# Mutating a minibinder against a putative tRNA methyltransferase

The target was the putative tRNA (cytidine(34)-2'-O)-methyltransferase from a Cloacimonadota bacterium.

Target sequence: MEKIQIALIEPEIPGNTGSIARTCVATDTFLTIVGPIPFDISDKQVRRAGLDYWPHLRHEYLNSFEEFLKKYQNRRLILTSARLGENYSDFKFQKGDILLMGKETMGIEKGFLHSGKHPVVHLPMWGETRSLNLANASTVFLYEAYRQLGFGV

Starting binder sequence: MTRAEEVLAALYGESERGRRYLKENPDFRNTMLAALESMTPAELRAVARLADGDPEGSDIIQDYIVAKRAGNDDLPVARARLQEYLRRNQ

Here is the predicted structure of the unmutated complex.
């Protein structure tokens, strides 16, 4: 049975990717980065946020969303949105789920998000902001999935 | 080269991938540059701190960029949050 995985679809801000990488090391989560992206994964900006943990990161880079979909055609993909889908705490995560995070400025492409082919989850927000930082949202989703499935033994 | 262009190059232009992305994605480049061009020198220094993984700073700057790109009613609030962040982190 495969473990929880997280995929960042065309992330735009290197510091966010670095922070997520640190969370992935802390939770032994496989990180997939799907390009095109405006920075190098080996970039100092990415590694500075996760420098002490970087050697332990299990990750891959895929050149396109099409390549990602083809590689992972047999996995359940859990899409994230600021507003759409189920409250994340009501959603039942499963081993082998791949959590998809969209780009910072636009999220996941709307056609794919509305396709009806994949579950969609969101974080409820009741304050003054319309979205959360990508790294913060990713951490909350990952820890809820692990809370449901069992923190890594 | 303008101050905003220098910051954009520091954020994305130090690698071949970043340089190619900026060339191949003019809408991204122009959106980022327009946001940076509207910033004071102190705000530009705060953007450079994104590379250091400051979560509060990253969140505030992301909100500002999103609001500025959308041109919506969130922009004055996002700008005020950025200014307060900069005041605390001089």

All structures and effects on binding were computed predictions, not measurements.

## Valine in place of Tyr21

With valine in place of the binder's Tyr21, the predicted grip on the target loosened. In helix 2, the tyrosine had lain against the target's Pro36, Ile37 and Pro38. Valine could not be placed reliably, but was probably too short to cover this nonpolar loop. The starting design remained the incumbent, the best so far.

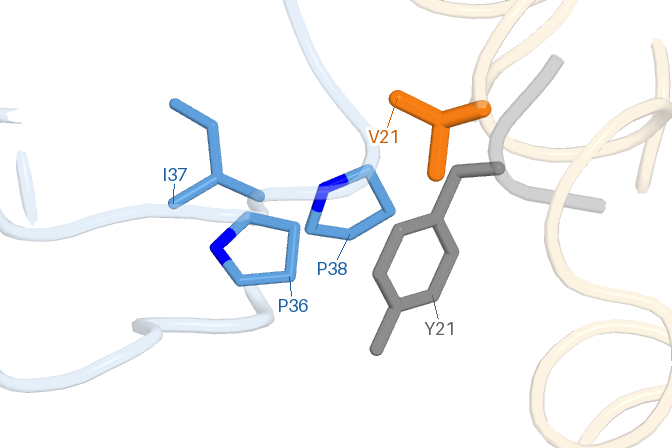
Valine (orange) in place of Tyr21 (gray), with the target's Pro36, Ile37 and Pro38 in blue. Throughout, dashed lines are the polar contacts of just the one model drawn; only those that persist from model to model count as bonds in the text.

## Isoleucine in place of Val66

For isoleucine in place of Val66, the computed binding outlook was likely neutral. This helix 5 valine had only grazed the target's Glu104 and Thr105, so an extra carbon may have mattered little. The new geometry was uncertain, and valine stayed.

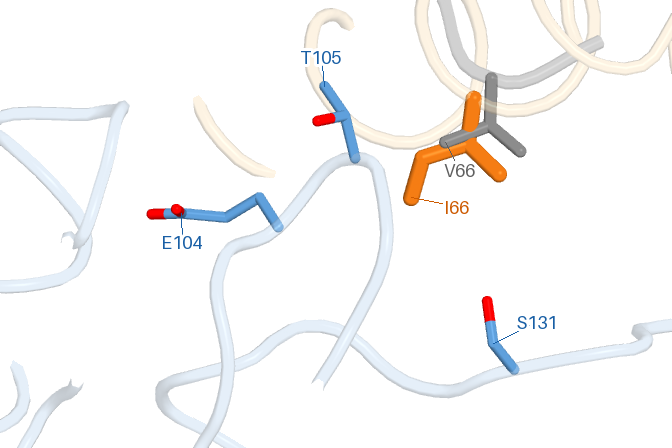
Isoleucine in place of Val66, near the target's Glu104, Thr105 and Ser131.

## Methionine in place of Tyr12

Methionine in place of Tyr12 was predicted to weaken binding. From helix 1, the tyrosine had hydrogen-bonded to the backbone of the target's Glu12 and rested on its Pro38. Methionine's contacts were unresolved, but it offers neither a ring nor a hydroxyl. The mutation was dropped.

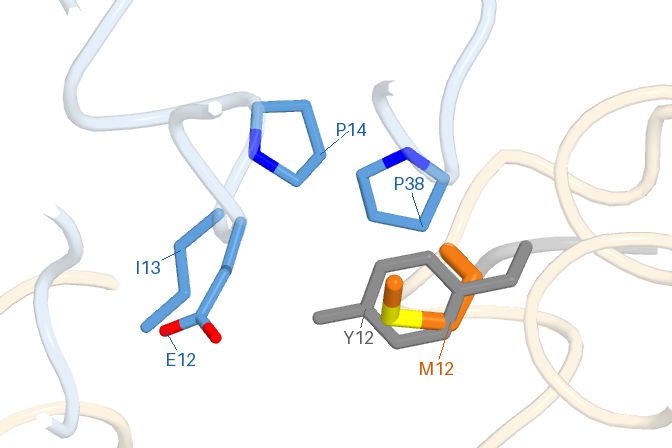
Methionine in place of Tyr12, with the target's Glu12, Ile13, Pro14 and Pro38.

## Valine in place of Phe28

The modelled grip slackened with valine in place of Phe28. The ring, on helix 3, had pressed against the target's Glu12 and Pro38. No dependable arrangement emerged for valine, which presumably could not span the two. The incumbent stood.

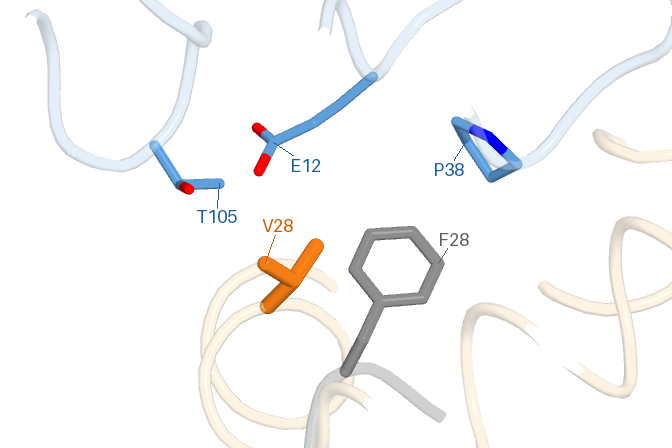
Valine in place of Phe28, with the target's Glu12, Pro38 and Thr105.

## Leucine in place of Phe28

Leucine in place of Phe28 had a likely negative predicted outlook and was discarded. Its placement was uncertain, but since leucine is larger than valine and still nonpolar, the result suggested that hydrophobicity alone did not satisfy the target's Glu12 and Pro38.

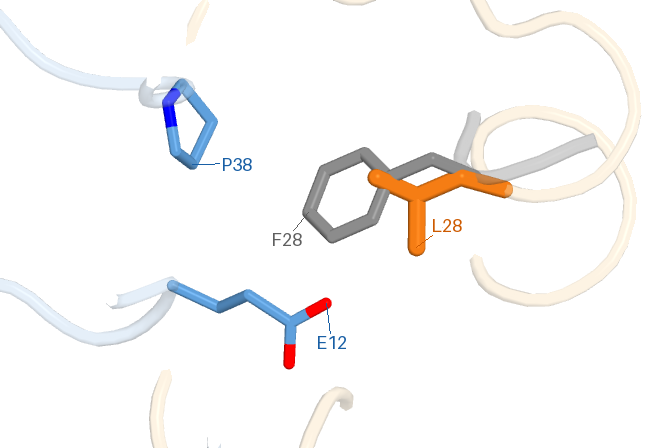
Leucine in place of Phe28, beside the target's Glu12 and Pro38.

## Alanine in place of Asp63

Alanine in place of Asp63 left predicted binding as it was. Neither residue kept a consistent target contact from this helix 5 position. Elsewhere, binder Arg17 gained contact with target Ile37, while binder Arg69 lost its hydrogen bond to target Thr105, perhaps an even trade. Aspartate stayed.

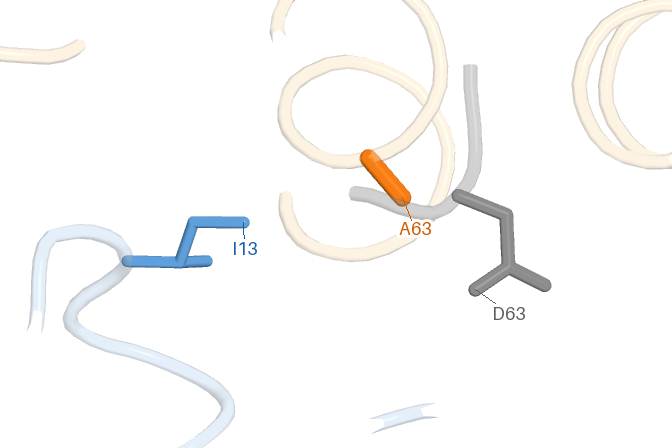
Alanine in place of Asp63 near the target's Ile13, with the old binder laid onto the new pose.

## Asparagine in place of Gln62

With asparagine in place of Gln62, the computed grip neither tightened nor loosened. On helix 5, glutamine had leaned on the target's Glu104, whereas the shorter amide met its Ile13. One contact apparently replaced the other, and the incumbent was retained.

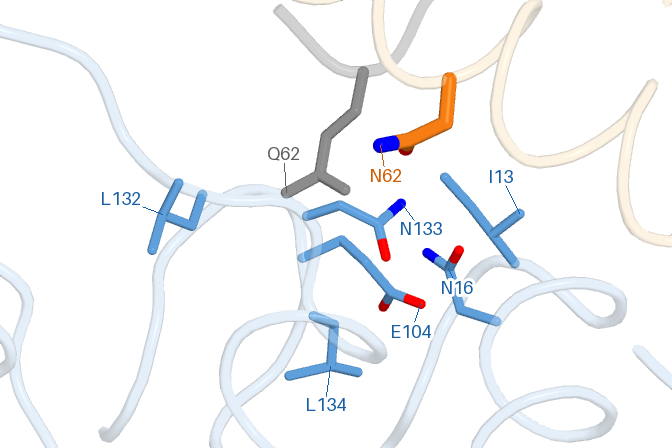
Asparagine in place of Gln62, with target residues including Ile13, Glu104 and Asn133.

## Threonine in place of Ala51

The modelled outlook for threonine in place of Ala51 was likely neutral. The helix 4 alanine had only brushed target Gln45, while threonine nestled against it and formed a hydrogen bond. Binder Gln62 also gained a hydrogen bond to the backbone of target Leu134. Possibly offsetting this, binder Arg17 lost its packing against target Tyr61, and binder Arg69 its hydrogen bond to target Thr105. The mutation was not kept.

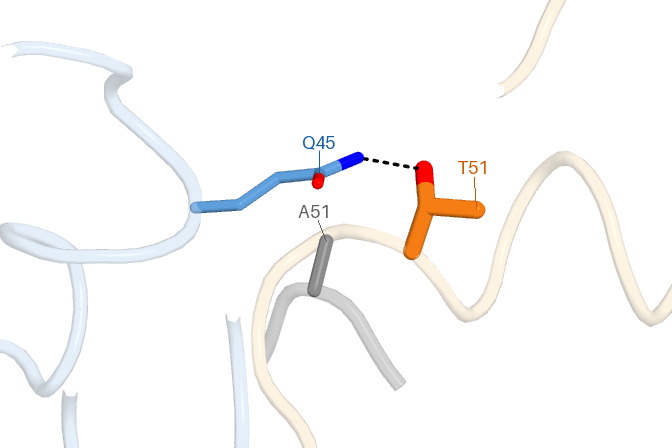
Threonine in place of Ala51, beside the target's Gln45.

## Aspartate in place of Ser15

Aspartate in place of Ser15 weakened predicted binding and was set aside. The serine, in a binder loop, had lightly touched the target's Asp40. Repulsion between two carboxylates was a plausible cause, though no trustworthy structure confirmed it.

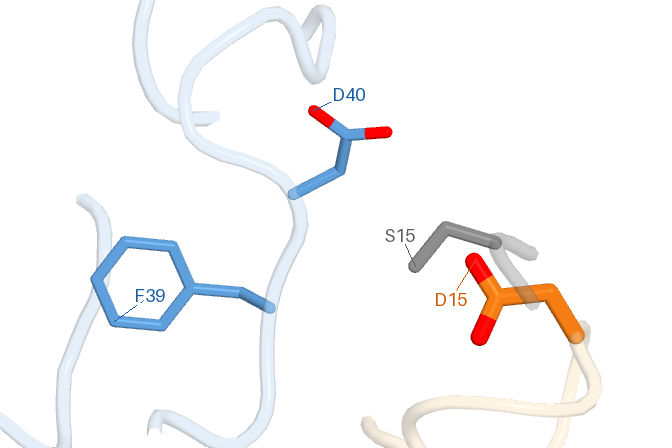
Aspartate in place of Ser15, near the target's Phe39 and Asp40.

## Phenylalanine in place of Leu11

The expected grip held about steady with phenylalanine in place of Leu11. This helix 1 residue had made a backbone hydrogen bond with the target's Gln45, which need not depend on the leucine side chain. Whether it survived was unclear, and leucine stayed.

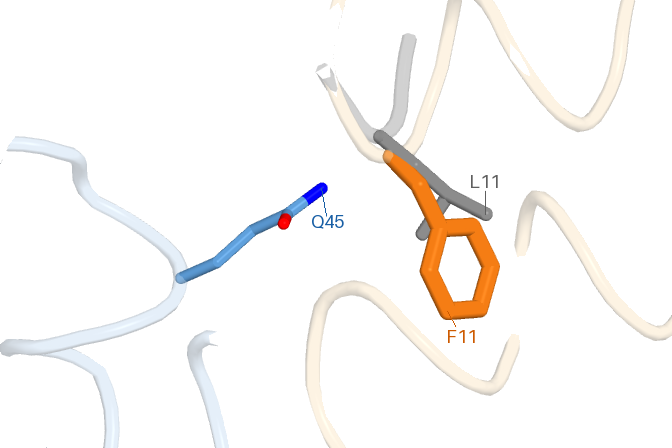
Phenylalanine in place of Leu11, beside the target's Gln45.

## Glutamate in place of Tyr21

For glutamate in place of Tyr21, the computed outlook was likely negative. Its contacts could not be established, but a carboxylate seemed a poor substitute for a ring against the target's nonpolar Pro36, Ile37 and Pro38. The incumbent kept its tyrosine.

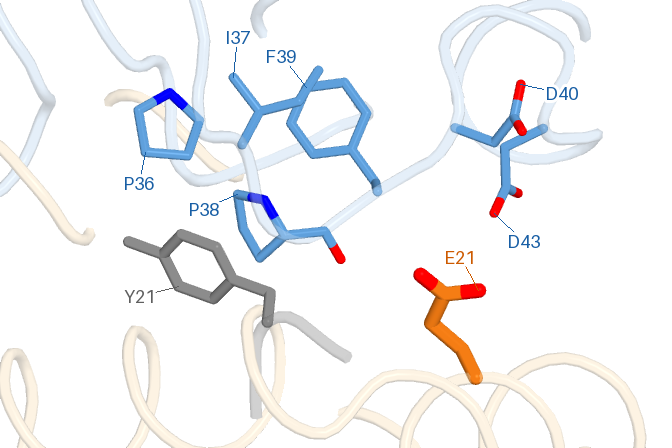
Glutamate in place of Tyr21, laid onto the earlier design's pose, with target residues including Pro36, Ile37 and Pro38.

## Glycine in place of Ser15

Glycine in place of Ser15 made little difference to predicted binding and was not adopted. Although the geometry was uncertain, serine's slight contact with target Asp40 appeared dispensable. Aspartate had therefore probably suffered from what it added, rather than from the missing hydroxyl.

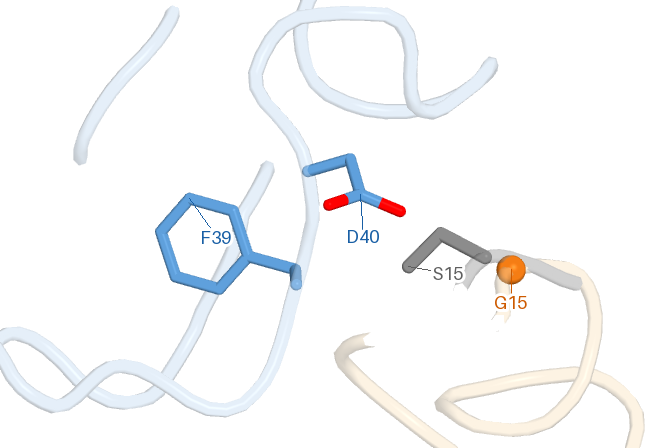
Glycine in place of Ser15, near the target's Phe39 and Asp40.

## Serine in place of Tyr12

With serine in place of Tyr12, the modelled grip loosened. Serine's position was unresolved, but its hydroxyl probably fell short of the target's Glu12 backbone, and it had no ring to lay on target Pro38. The incumbent stood.

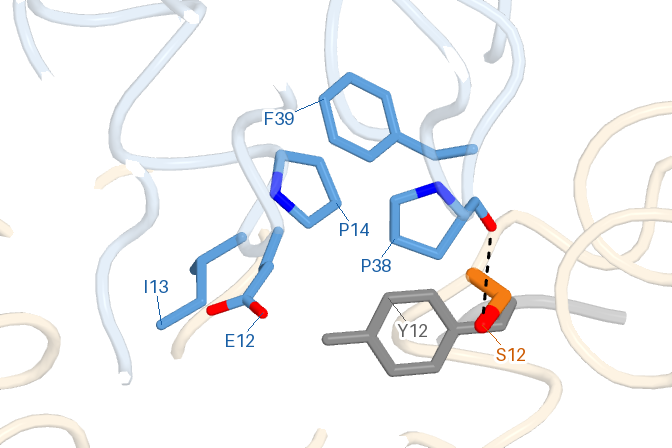
Serine in place of Tyr12, with target residues including Glu12, Pro14 and Pro38.

## Tyrosine in place of Phe28

The predicted outlook for tyrosine in place of Phe28 was likely negative. Only a hydroxyl was added to the ring that had met the target's Glu12 and Pro38. It may have been crowded or buried without a partner, but the structure was too uncertain to tell. Phenylalanine stayed.

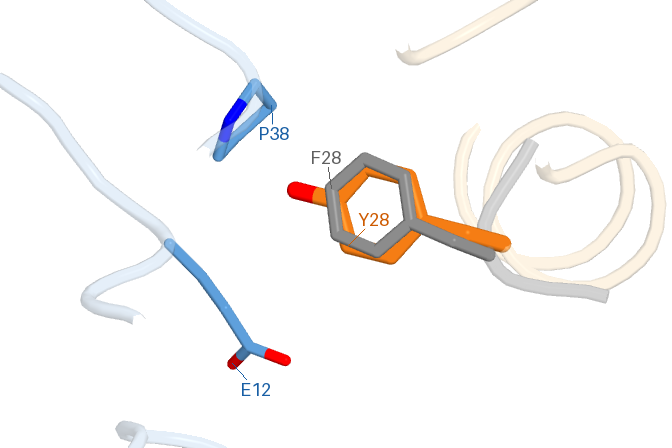
Tyrosine in place of Phe28, beside the target's Glu12 and Pro38.

## Isoleucine in place of Tyr12

Isoleucine in place of Tyr12 was computed to weaken binding and was dropped. It could not be located with confidence, but like methionine it supplied nonpolar bulk with no side-chain donor for the target's Glu12 backbone and no flat face for its Pro38.

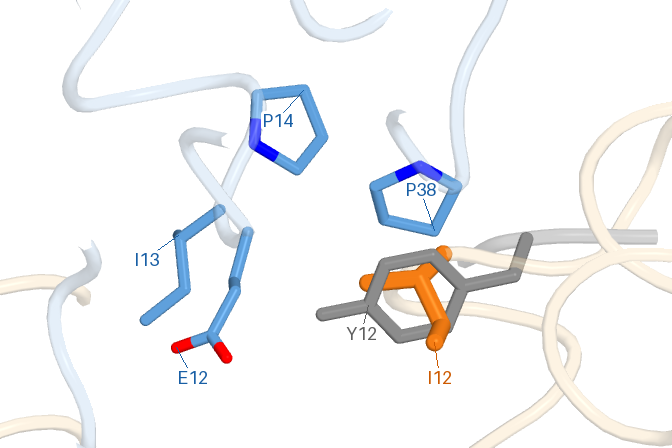
Isoleucine in place of Tyr12, with the target's Glu12, Ile13, Pro14 and Pro38.

## Lysine in place of Phe28

The predicted grip loosened with lysine in place of Phe28. Lysine could in principle pair with target Glu12, but no reliable arrangement showed this, and its charge apparently did not repay the loss of the ring against target Pro38. The incumbent was unchanged.

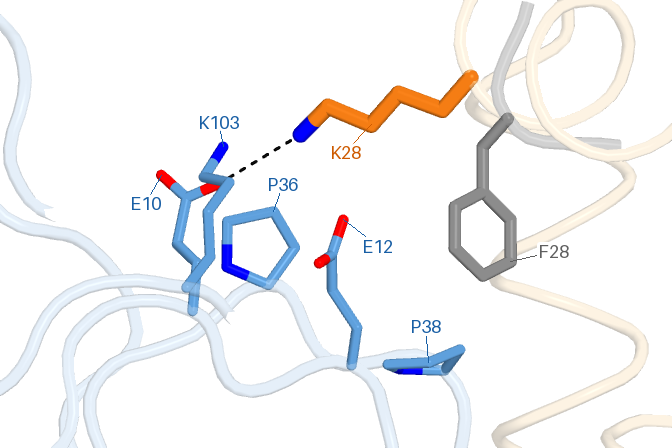
Lysine in place of Phe28, with target residues including Glu10, Glu12 and Pro38.

## Serine in place of Thr31

For serine in place of Thr31, the computed outlook was strongly positive, and this design became the incumbent. Neither residue, on helix 3, touched the target consistently. Elsewhere, binder Tyr12 gained contact with target Pro14, binder Arg17 met target Ile37, and binder Asp74 hydrogen-bonded to the backbone of target Ser131. Binder Arg69 lost its hydrogen bond to target Thr105. Removing a methyl group may have let the helices settle differently, but the contacts did not directly explain so large a gain.

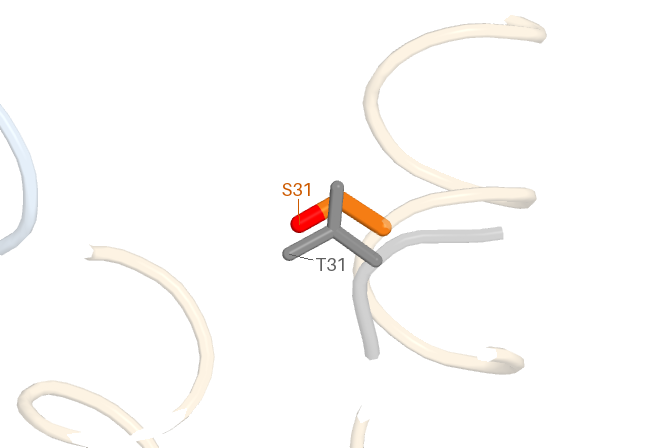
Serine in place of Thr31, with no target residue close enough to be drawn.

## Methionine in place of Arg69

Methionine in place of Arg69, added to the Ser31 incumbent, strengthened predicted binding and was kept. In that incumbent, the helix 5 arginine had formed a salt bridge with target Glu12 and rested against target Thr105. Methionine retained only the Thr105 contact. A salt bridge can cost as much in lost hydration and flexibility as it returns, so an uncharged chain may have provided the packing more cheaply.

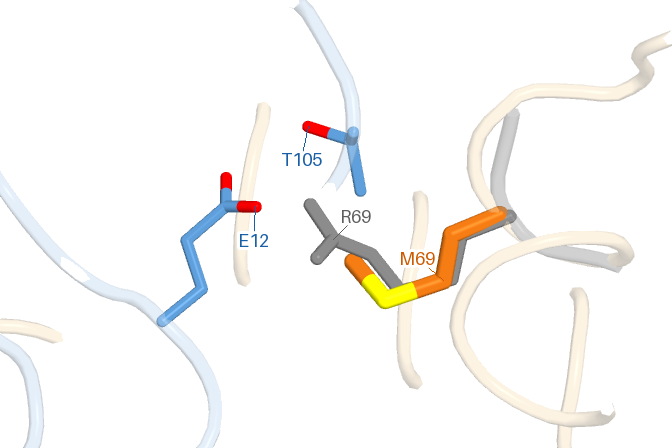
Methionine in place of Arg69, with the target's Glu12 and Thr105.

## Serine in place of Thr31 with methionine in place of Arg69

The best design carried these two mutations and was predicted to bind far better than the start, with a confidently modelled interface.

Final binder sequence: MTRAEEVLAALYGESERGRRYLKENPDFRNSMLAALESMTPAELRAVARLADGDPEGSDIIQDYIVAKMAGNDDLPVARARLQEYLRRNQ

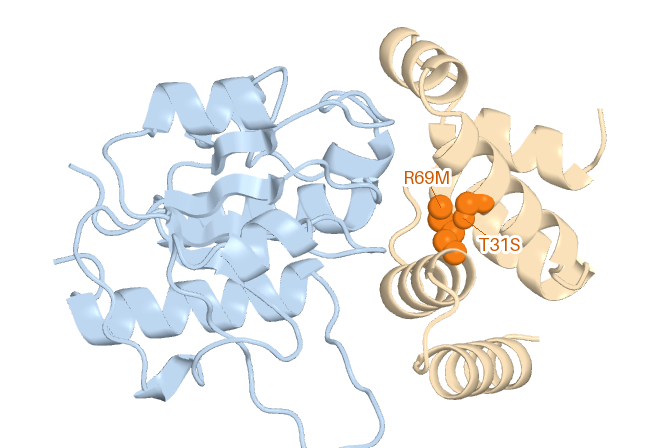
The final complex, with the target pale blue, the binder pale orange and the binder's Ser31 and Met69 side chains as orange spheres.

## What the predictions favored

The predictions favored three binder aromatics gathered around the target's Pro38, consistent with the way flat rings stack against proline. Position 12 did best as tyrosine, whose hydroxyl reached the target's Glu12 backbone; methionine, serine and isoleucine all fell short. Position 21 preferred tyrosine to valine or glutamate. Position 28 preferred phenylalanine to every replacement tried, even tyrosine.

A second patch in the final model set the binder's Val66, Met69 and Ala70 against target Thr105, with methionine favored over arginine at 69. Nearby, binder Asp73 formed a salt bridge with target Arg130, and binder Asp74 hydrogen-bonded to target Arg130 and Ser131, although neither aspartate was varied. Away from direct contact, serine was strongly favored over threonine at binder position 31.

The single replacements tried at binder positions 11, 51, 62, 63 and 66 were tolerated without predicted benefit. The predictions argued against replacing any of the three aromatics, and against an aspartate at binder position 15, beside the target's Asp40.